# Tuning an antibody Fv against a Chryseobacterium membrane-binding protein

Our target is a membrane-binding protein from Chryseobacterium: MALKIKESELTCNRLDGGGVPIYYHNGSLFTGLVLRYYDTGELFCEEEYKEGYQEGWFRSYHKNGKKYTEYKAHNNVEYDGTYKKWDENGNLMASF

Our starting Fv, numbered sequentially along each chain: VH: QVQLQESGPGLVKPSQTLSLTCSFSGFSLSSSRMQVGWIRQPSGKGLEWLAYINRKTEKSYNPSLKSRLTISKDTSKNQVSLKITSVTAADTAVYFCARTYDGAITYWGQGTLVTVSS VL: DIQMTQSTSSLSASVGDRVTITCRASQRVDKELAWYQQKPGKAVKLLIYYASNLLSGVPSRFSGSGSGTDYTLTISSLQQEDFATYFCQQDYDDQITFGQGTKLEIK

A model of the two together, with the target as the first chain:
Amino acid sequence: MALKIKESELTCNRLDGGGVPIYYHNGSLFTGLVLRYYDTGELFCEEEYKEGYQEGWFRSYHKNGKKYTEYKAHNNVEYDGTYKKWDENGNLMASF
Amino acid sequence: QVQLQESGPGLVKPSQTLSLTCSFSGFSLSSSRMQVGWIRQPSGKGLEWLAYINRKTEKSYNPSLKSRLTISKDTSKNQVSLKITSVTAADTAVYFCARTYDGAITYWGQGTLVTVSS
Amino acid sequence: DIQMTQSTSSLSASVGDRVTITCRASQRVDKELAWYQQKPGKAVKLLIYYASNLLSGVPSRFSGSGSGTDYTLTISSLQQEDFATYFCQQDYDDQITFGQGTKLEIK
């Protein structure tokens, strides 16, 4: 079971070479799943982290719970060929 | 260190095409959540977004200006360029290169003034 | 598109004052809102993202709050270097719009 945490409970002590936040939790580099929510309470996104860096899937959702975007990353860098985007009705809009 | 440097003509005559180039360093377009593009500010006025482009070449344009705007990138040179056709005095502004992450503008260039005058 | 309104275009204050700058969206932006500081001759700086998240390196006297359509930037104890123009910005609907700015001037 991966550790799940809200972004507001993390600290960004530095940026990587591309200006992307590197996350810490309780003074240590974070490994687990970061969650963010719409202000109305619905899940907005889930992002996998390893040692403070994006590692694994990023997935976001429309307010209705349907997929919005996804891609896979290694060390904060997106893999080519993994990006997809959907509209609110579930239709694929982009795939790269 | 992240740096964004605008390059532009300074002065452009009405009806001509305005061309801008942003050279950036200290980062690359590492994910689809990161964009580089252009914002302008007429003297004493507010900021107006123009266009952004990401690593996948997805382009976003201000719809009120879309018919006159073309954004492009050259990843081998770390450059993003903007063209604005059929310029008028209303296009006189300071033009900023900007980098976004998740929609927030994390870095801004110093800006370059472009004046449209006869 | 979503219009961002900063109802106060200019605000006078003294060093040490608590200052609040407001921003209203024409429709909900669900905390997809950022605050920027602009000084003449300087690059524009990001202060706050996602309505309330303070960017690393920004002094803790700055804070952001709000939800839905109504957002505020607060400076708890104004310093000499804080006199600048402040802009809000939304990116909720894949378009980006800015408030017209609030110029914070020395009284």

Every structure and binding outcome here is a computed prediction, not a measurement.

## 1. Heavy-chain M34W and K56R

Against the starting design, this pair is predicted to bind worse. Heavy-chain Met34 only grazes the target, while Lys56 forms salt bridges with target Glu78 and Asp80 and rests against Phe96. The variant cannot be placed reliably, so contacts offer us no explanation.

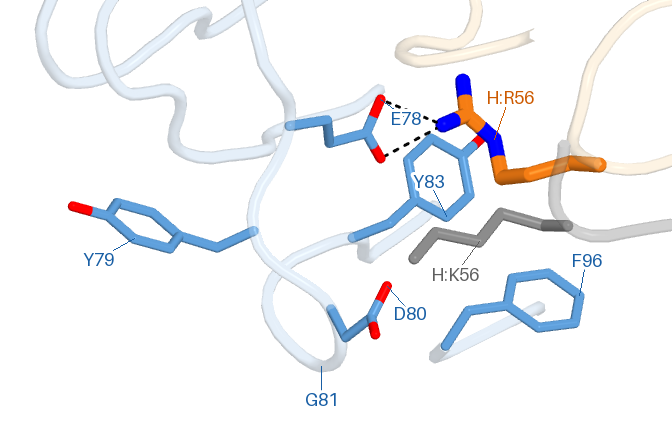
Heavy-chain K56R, old side chain gray and new orange, with target Glu78, Asp80 and Phe96 in blue. In every panel, a dashed line is a polar contact in that particular model; the text follows the consensus of the predictions, so the two can differ.

## 2. Heavy-chain S31T and light-chain V29I

These substitutions are expected to leave binding about as it is. Heavy-chain Thr31 packs against target Tyr71 and Glu78, which serine only brushes, and light-chain position 29 makes no lasting contact either way. Gains may be offset by losses, including heavy-chain Lys56's bridge to target Asp80. We keep the starting design.

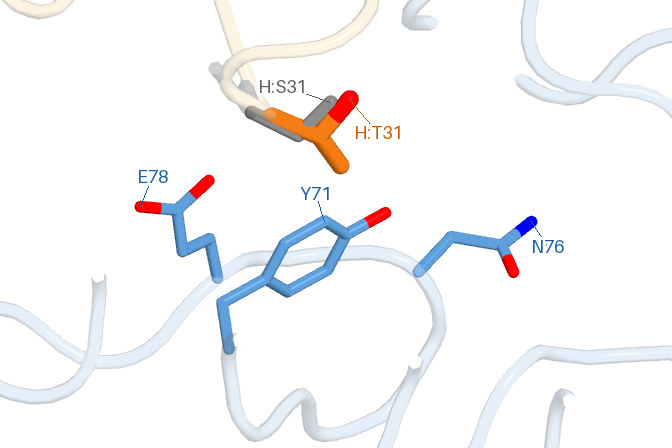
Heavy-chain S31T beside target Tyr71, Asn76 and Glu78.

## 3. Heavy-chain S30Y and S31F

Here's what two aromatic rings do to this binder: they lower predicted affinity. Heavy-chain Ser30 lies against target Val77 and pairs its backbone with Glu78's. Perhaps that close approach leaves little room for rings, but we have no reliable model of the new complex.

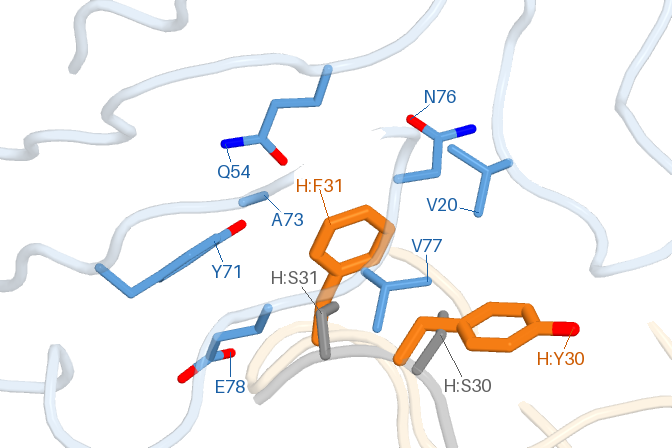
Heavy-chain S30Y and S31F near target Tyr71, Val77 and Glu78.

## 4. Heavy-chain K56Y

Incorporating K56Y is predicted to boost affinity greatly. Tyrosine gives up lysine's salt bridges, but hydrogen-bonds to target Glu78 and packs against Glu78, Tyr83 and Phe96. Heavy-chain Glu58 also gains a salt bridge to target Lys85. This aromatic patch apparently suits a ring better than a charge, and we have a new running best.

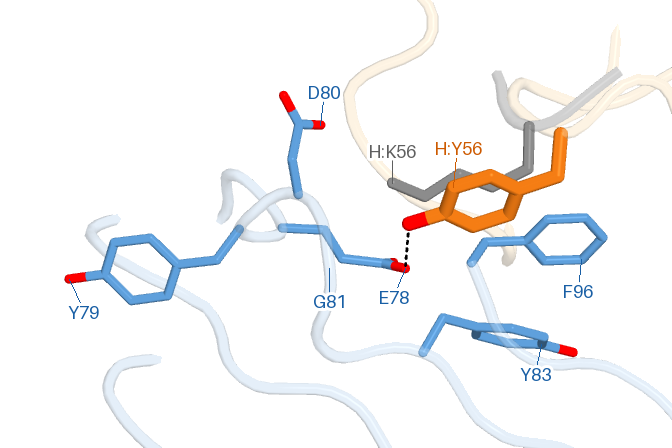
Heavy-chain K56Y with target Glu78, Tyr83 and Phe96.

## 5. Heavy-chain S32W and R55K

Compared with the running best, modelled binding is far worse. Heavy-chain Trp32 reaches more of the target, including Phe58 and Tyr71, but loses serine's side-chain hydrogen bond to Glu78. Heavy-chain Lys55 bridges to target Glu78 instead of Asp80. The extra packing may not repay those disturbed polar contacts.

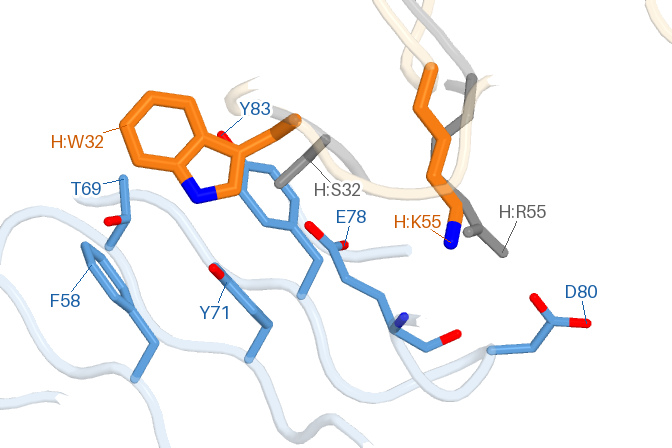
Heavy-chain S32W and R55K among target Phe58, Tyr71, Glu78 and Asp80.

## 6. Heavy-chain Y56R and light-chain Q95E

This pair is expected to weaken binding sharply. Heavy-chain Arg56 still meets target Tyr83 and Phe96 but lets go of Glu78, and heavy-chain Arg33 loses contacts with target Phe58 and Tyr71. Light-chain position 95 has no stable partner before or after, so losing tyrosine is the likelier cause.

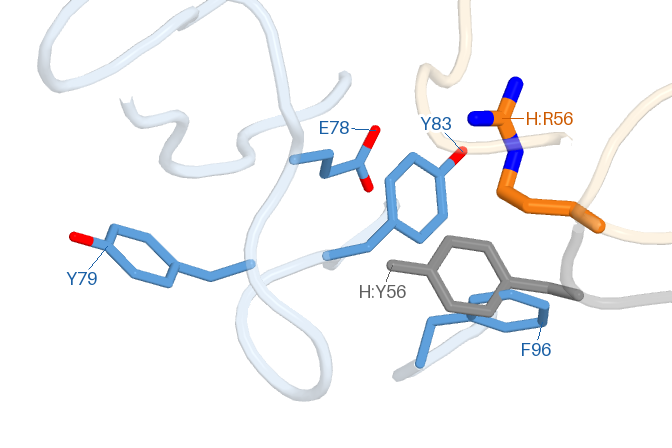
Heavy-chain Y56R beside target Glu78, Tyr83 and Phe96.

## 7. Heavy-chain R55Y and T57D

What do these two do? They lower predicted affinity a great deal. Heavy-chain position 55 trades its salt bridge with target Asp80 for a hydrogen bond, while position 57 stays out of steady contact. Removing a positive charge and adding a negative one plausibly suits this acidic loop poorly.

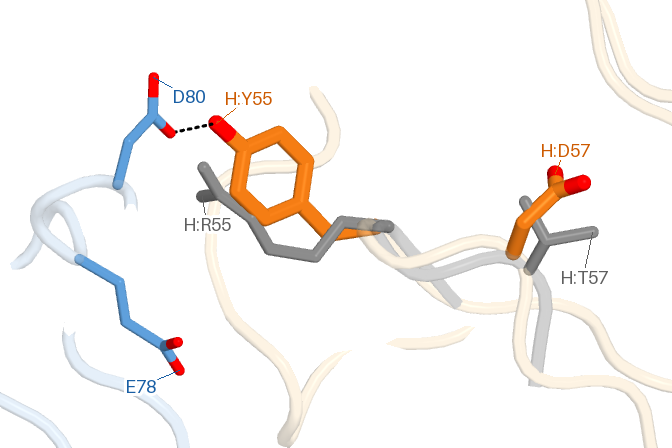
Heavy-chain R55Y and T57D with target Glu78 and Asp80.

## 8. Heavy-chain R99D and Y107N

Incorporating these substitutions is predicted to reduce affinity severely. Heavy-chain Arg99 hydrogen-bonds to the backbone of target Gly18 and Gly19, and aspartate cannot donate such bonds. The Fv adopts a different pose, with heavy-chain Asn107 reaching target Lys85, which suggests we have lost an anchor.

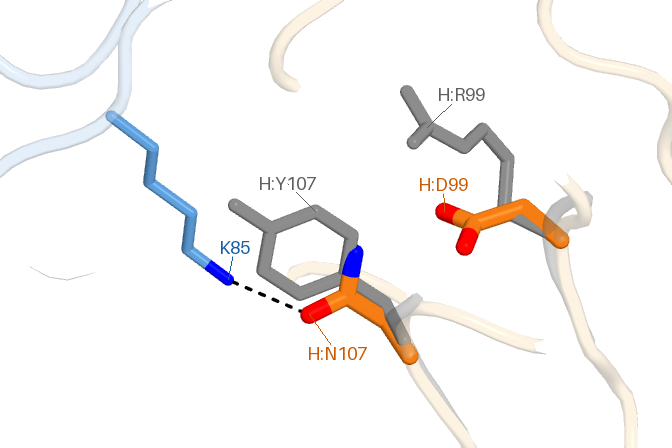
Heavy-chain R99D and Y107N with target Lys85, the old binder overlaid on the new pose.

## 9. Heavy-chain S31T and light-chain D30T

Set against the running best, this design has better predicted binding. Light-chain Asp30 sits near the like charge of target Asp39, whereas neutral threonine packs against target Tyr38. Heavy-chain Thr31 settles against target Glu78. Relieving repulsion is an attractive explanation, though neither substitution is tested alone. We carry both forward.

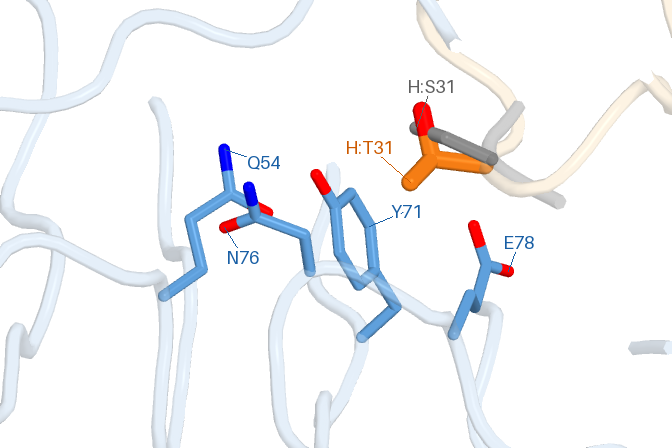
Heavy-chain S31T near target Tyr71 and Glu78.

## 10. Heavy-chain Q35S and light-chain E32F

We expect these to weaken binding greatly. Light-chain Glu32 forms a salt bridge with target Arg36, but phenylalanine finds no lasting partner, and the pose shifts. Heavy-chain position 35 has no stable target contact either way, so the missing bridge is our main suspect.

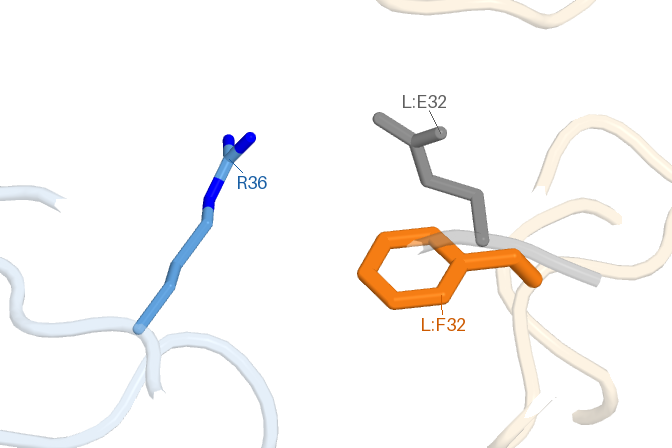
Light-chain E32F with target Arg36.

## 11. Heavy-chain R55Y and E58A

Here's what this pair does: computed affinity falls steeply. Heavy-chain Tyr55 again offers target Asp80 only a hydrogen bond. Heavy-chain Ala58 gives up glutamate's hydrogen bond to target Tyr83, salt bridge with Lys85 and packing against Phe96. Either substitution could matter.

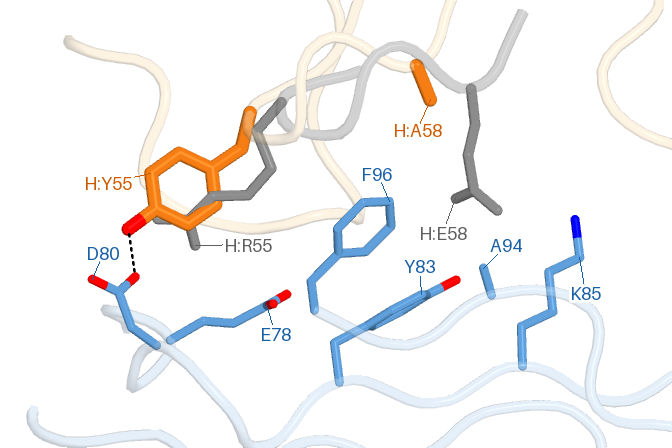
Heavy-chain R55Y and E58A with target Asp80, Tyr83, Lys85 and Phe96.

## 12. Heavy-chain T31A and R33H

Introducing these is predicted to reduce affinity sharply. Heavy-chain Ala31 still touches target Glu78. Heavy-chain His33 keeps the packing against target Phe58 and Tyr71, but loses arginine's salt bridge to Glu47 and hydrogen bond to Tyr71. Arginine's reach and charge probably count here.

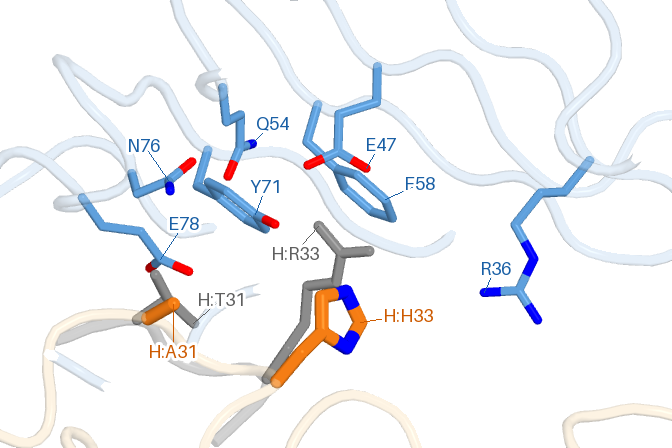
Heavy-chain T31A and R33H among target Glu47, Phe58, Tyr71 and Glu78.

## 13. Heavy-chain R55K and light-chain K31R

Relative to the running best, predicted binding is far worse. Heavy-chain Lys55 keeps the bridge to target Asp80, and light-chain position 31 remains unengaged, so direct contacts don't explain it. The cost may be indirect, since heavy-chain Ser32 loses its hydrogen bonds to target Glu78.

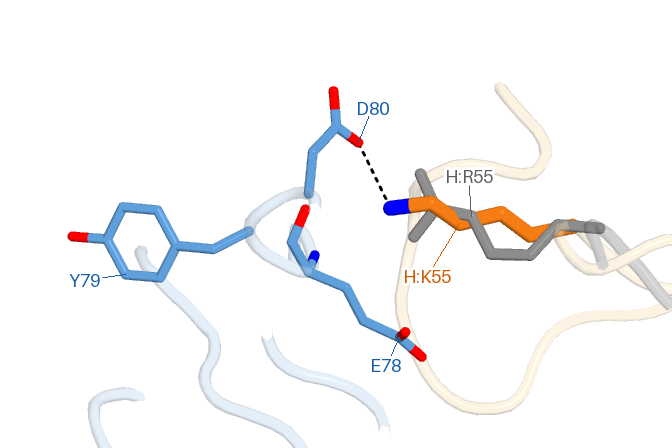
Heavy-chain R55K beside target Glu78, Tyr79 and Asp80.

## 14. Heavy-chain L29F and S30T

These substitutions are expected to improve binding. Heavy-chain Thr30 keeps serine's contacts with target Val77 and Glu78, and position 29 has no steady partner before or after. Elsewhere, light-chain Tyr49 and Asn53 pick up target Cys12, while other contacts lapse. Local contacts give no clear reason, though better support for the loop is possible. This becomes the running best.

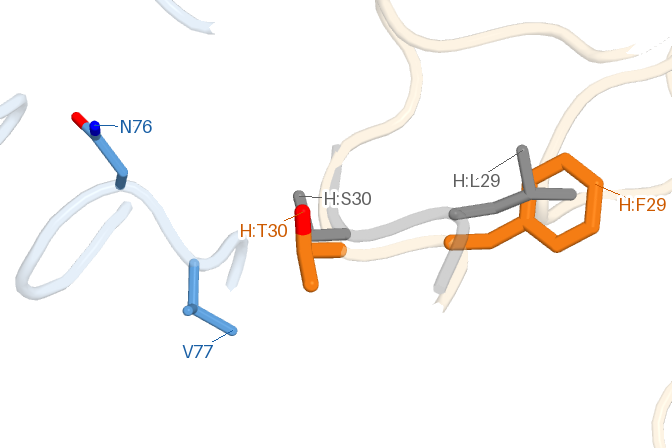
Heavy-chain L29F and S30T near target Asn76 and Val77.

## 15. Heavy-chain M34Y and Y101I

Here's the effect of this pair: much lower modelled affinity. Heavy-chain Tyr34 gains a hydrogen bond to the backbone of target Gly18. Heavy-chain Ile101 retains target Val20 and Pro21 but loses Gly19 and the hydrogen bond to Gln54. Heavy-chain Arg33 also loses its bridge to target Glu47, so the disturbance seems to spread.

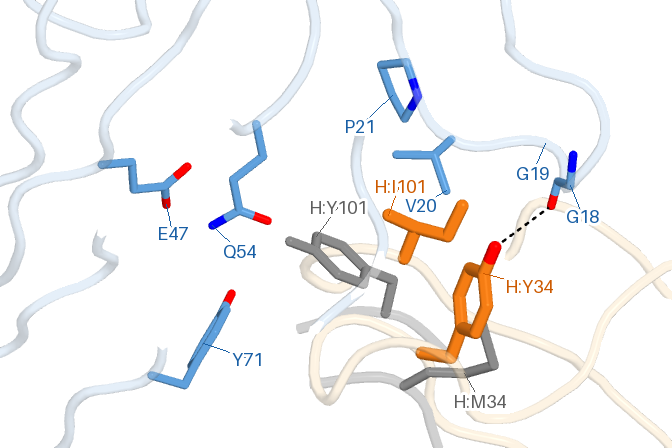
Heavy-chain M34Y and Y101I with target Gly18, Val20, Pro21 and Gln54.

## 16. Heavy-chain S32E

Incorporating S32E is predicted to reduce affinity greatly. The backbone hydrogen bond to target Glu78 survives, but the side-chain one goes, as it does with tryptophan. Neighbouring heavy-chain Thr31 loses its hydrogen bonds too. A small hydroxyl seems to fit here, and glutamate may also repel target Glu78.

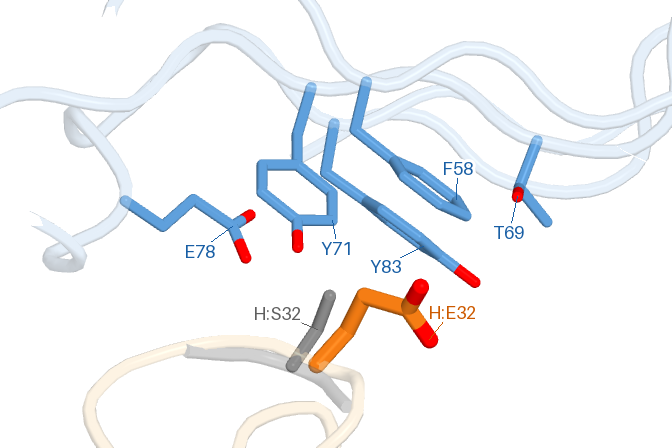
Heavy-chain S32E among target Tyr71, Glu78 and Tyr83.

## 17. Heavy-chain T106I and light-chain E32Y

Next to the running best, this design is predicted to bind worse. Heavy-chain Ile106 keeps target Leu15 but loses Gly19, and the pose shifts. Light-chain Tyr32, like phenylalanine earlier, forfeits the salt bridge to target Arg36, which probably contributes.

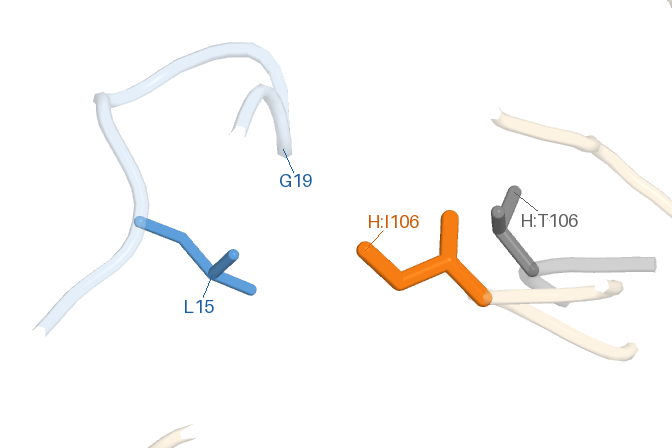
Heavy-chain T106I beside target Leu15 and Gly19.

## What this target wants

Our overall best is design 14, carrying heavy-chain L29F, S30T, S31T and K56Y with light-chain D30T. Its interface is confidently modelled, and its predicted binding is far better than the starting design's.

Here is its sequence: VH: QVQLQESGPGLVKPSQTLSLTCSFSGFSFTTSRMQVGWIRQPSGKGLEWLAYINRYTEKSYNPSLKSRLTISKDTSKNQVSLKITSVTAADTAVYFCARTYDGAITYWGQGTLVTVSS VL: DIQMTQSTSSLSASVGDRVTITCRASQRVTKELAWYQQKPGKAVKLLIYYASNLLSGVPSRFSGSGSGTDYTLTISSLQQEDFATYFCQQDYDDQITFGQGTKLEIK

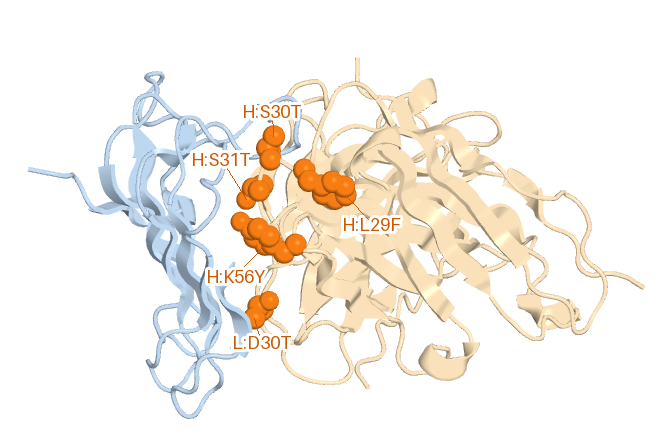
The final complex, target pale blue and binder pale orange, with substituted side chains as orange spheres.

Around target Glu78, the predictions favor small hydroxyl side chains at heavy-chain positions 30 to 32, and tyrosine at heavy-chain 56, which also covers target Tyr83 and Phe96. That tyrosine is the only gain we can assign to a single substitution.

They also favor matched charges: heavy-chain Arg33, Arg55 and Glu58 facing target Glu47, Asp80 and Lys85 respectively, and light-chain Glu32 facing target Arg36. Heavy-chain Arg99 and Tyr101 hold the target's glycine-rich loop, and neutral threonine appears preferable at light-chain 30, near target Asp39.

By these predictions, we should avoid bulky side chains at heavy-chain 30 to 32, an acid at heavy-chain 32 or 99, and rings in place of those matched charges. Even lysine for heavy-chain Arg55 deserves caution, although, like most of these lessons, that one rests on paired substitutions.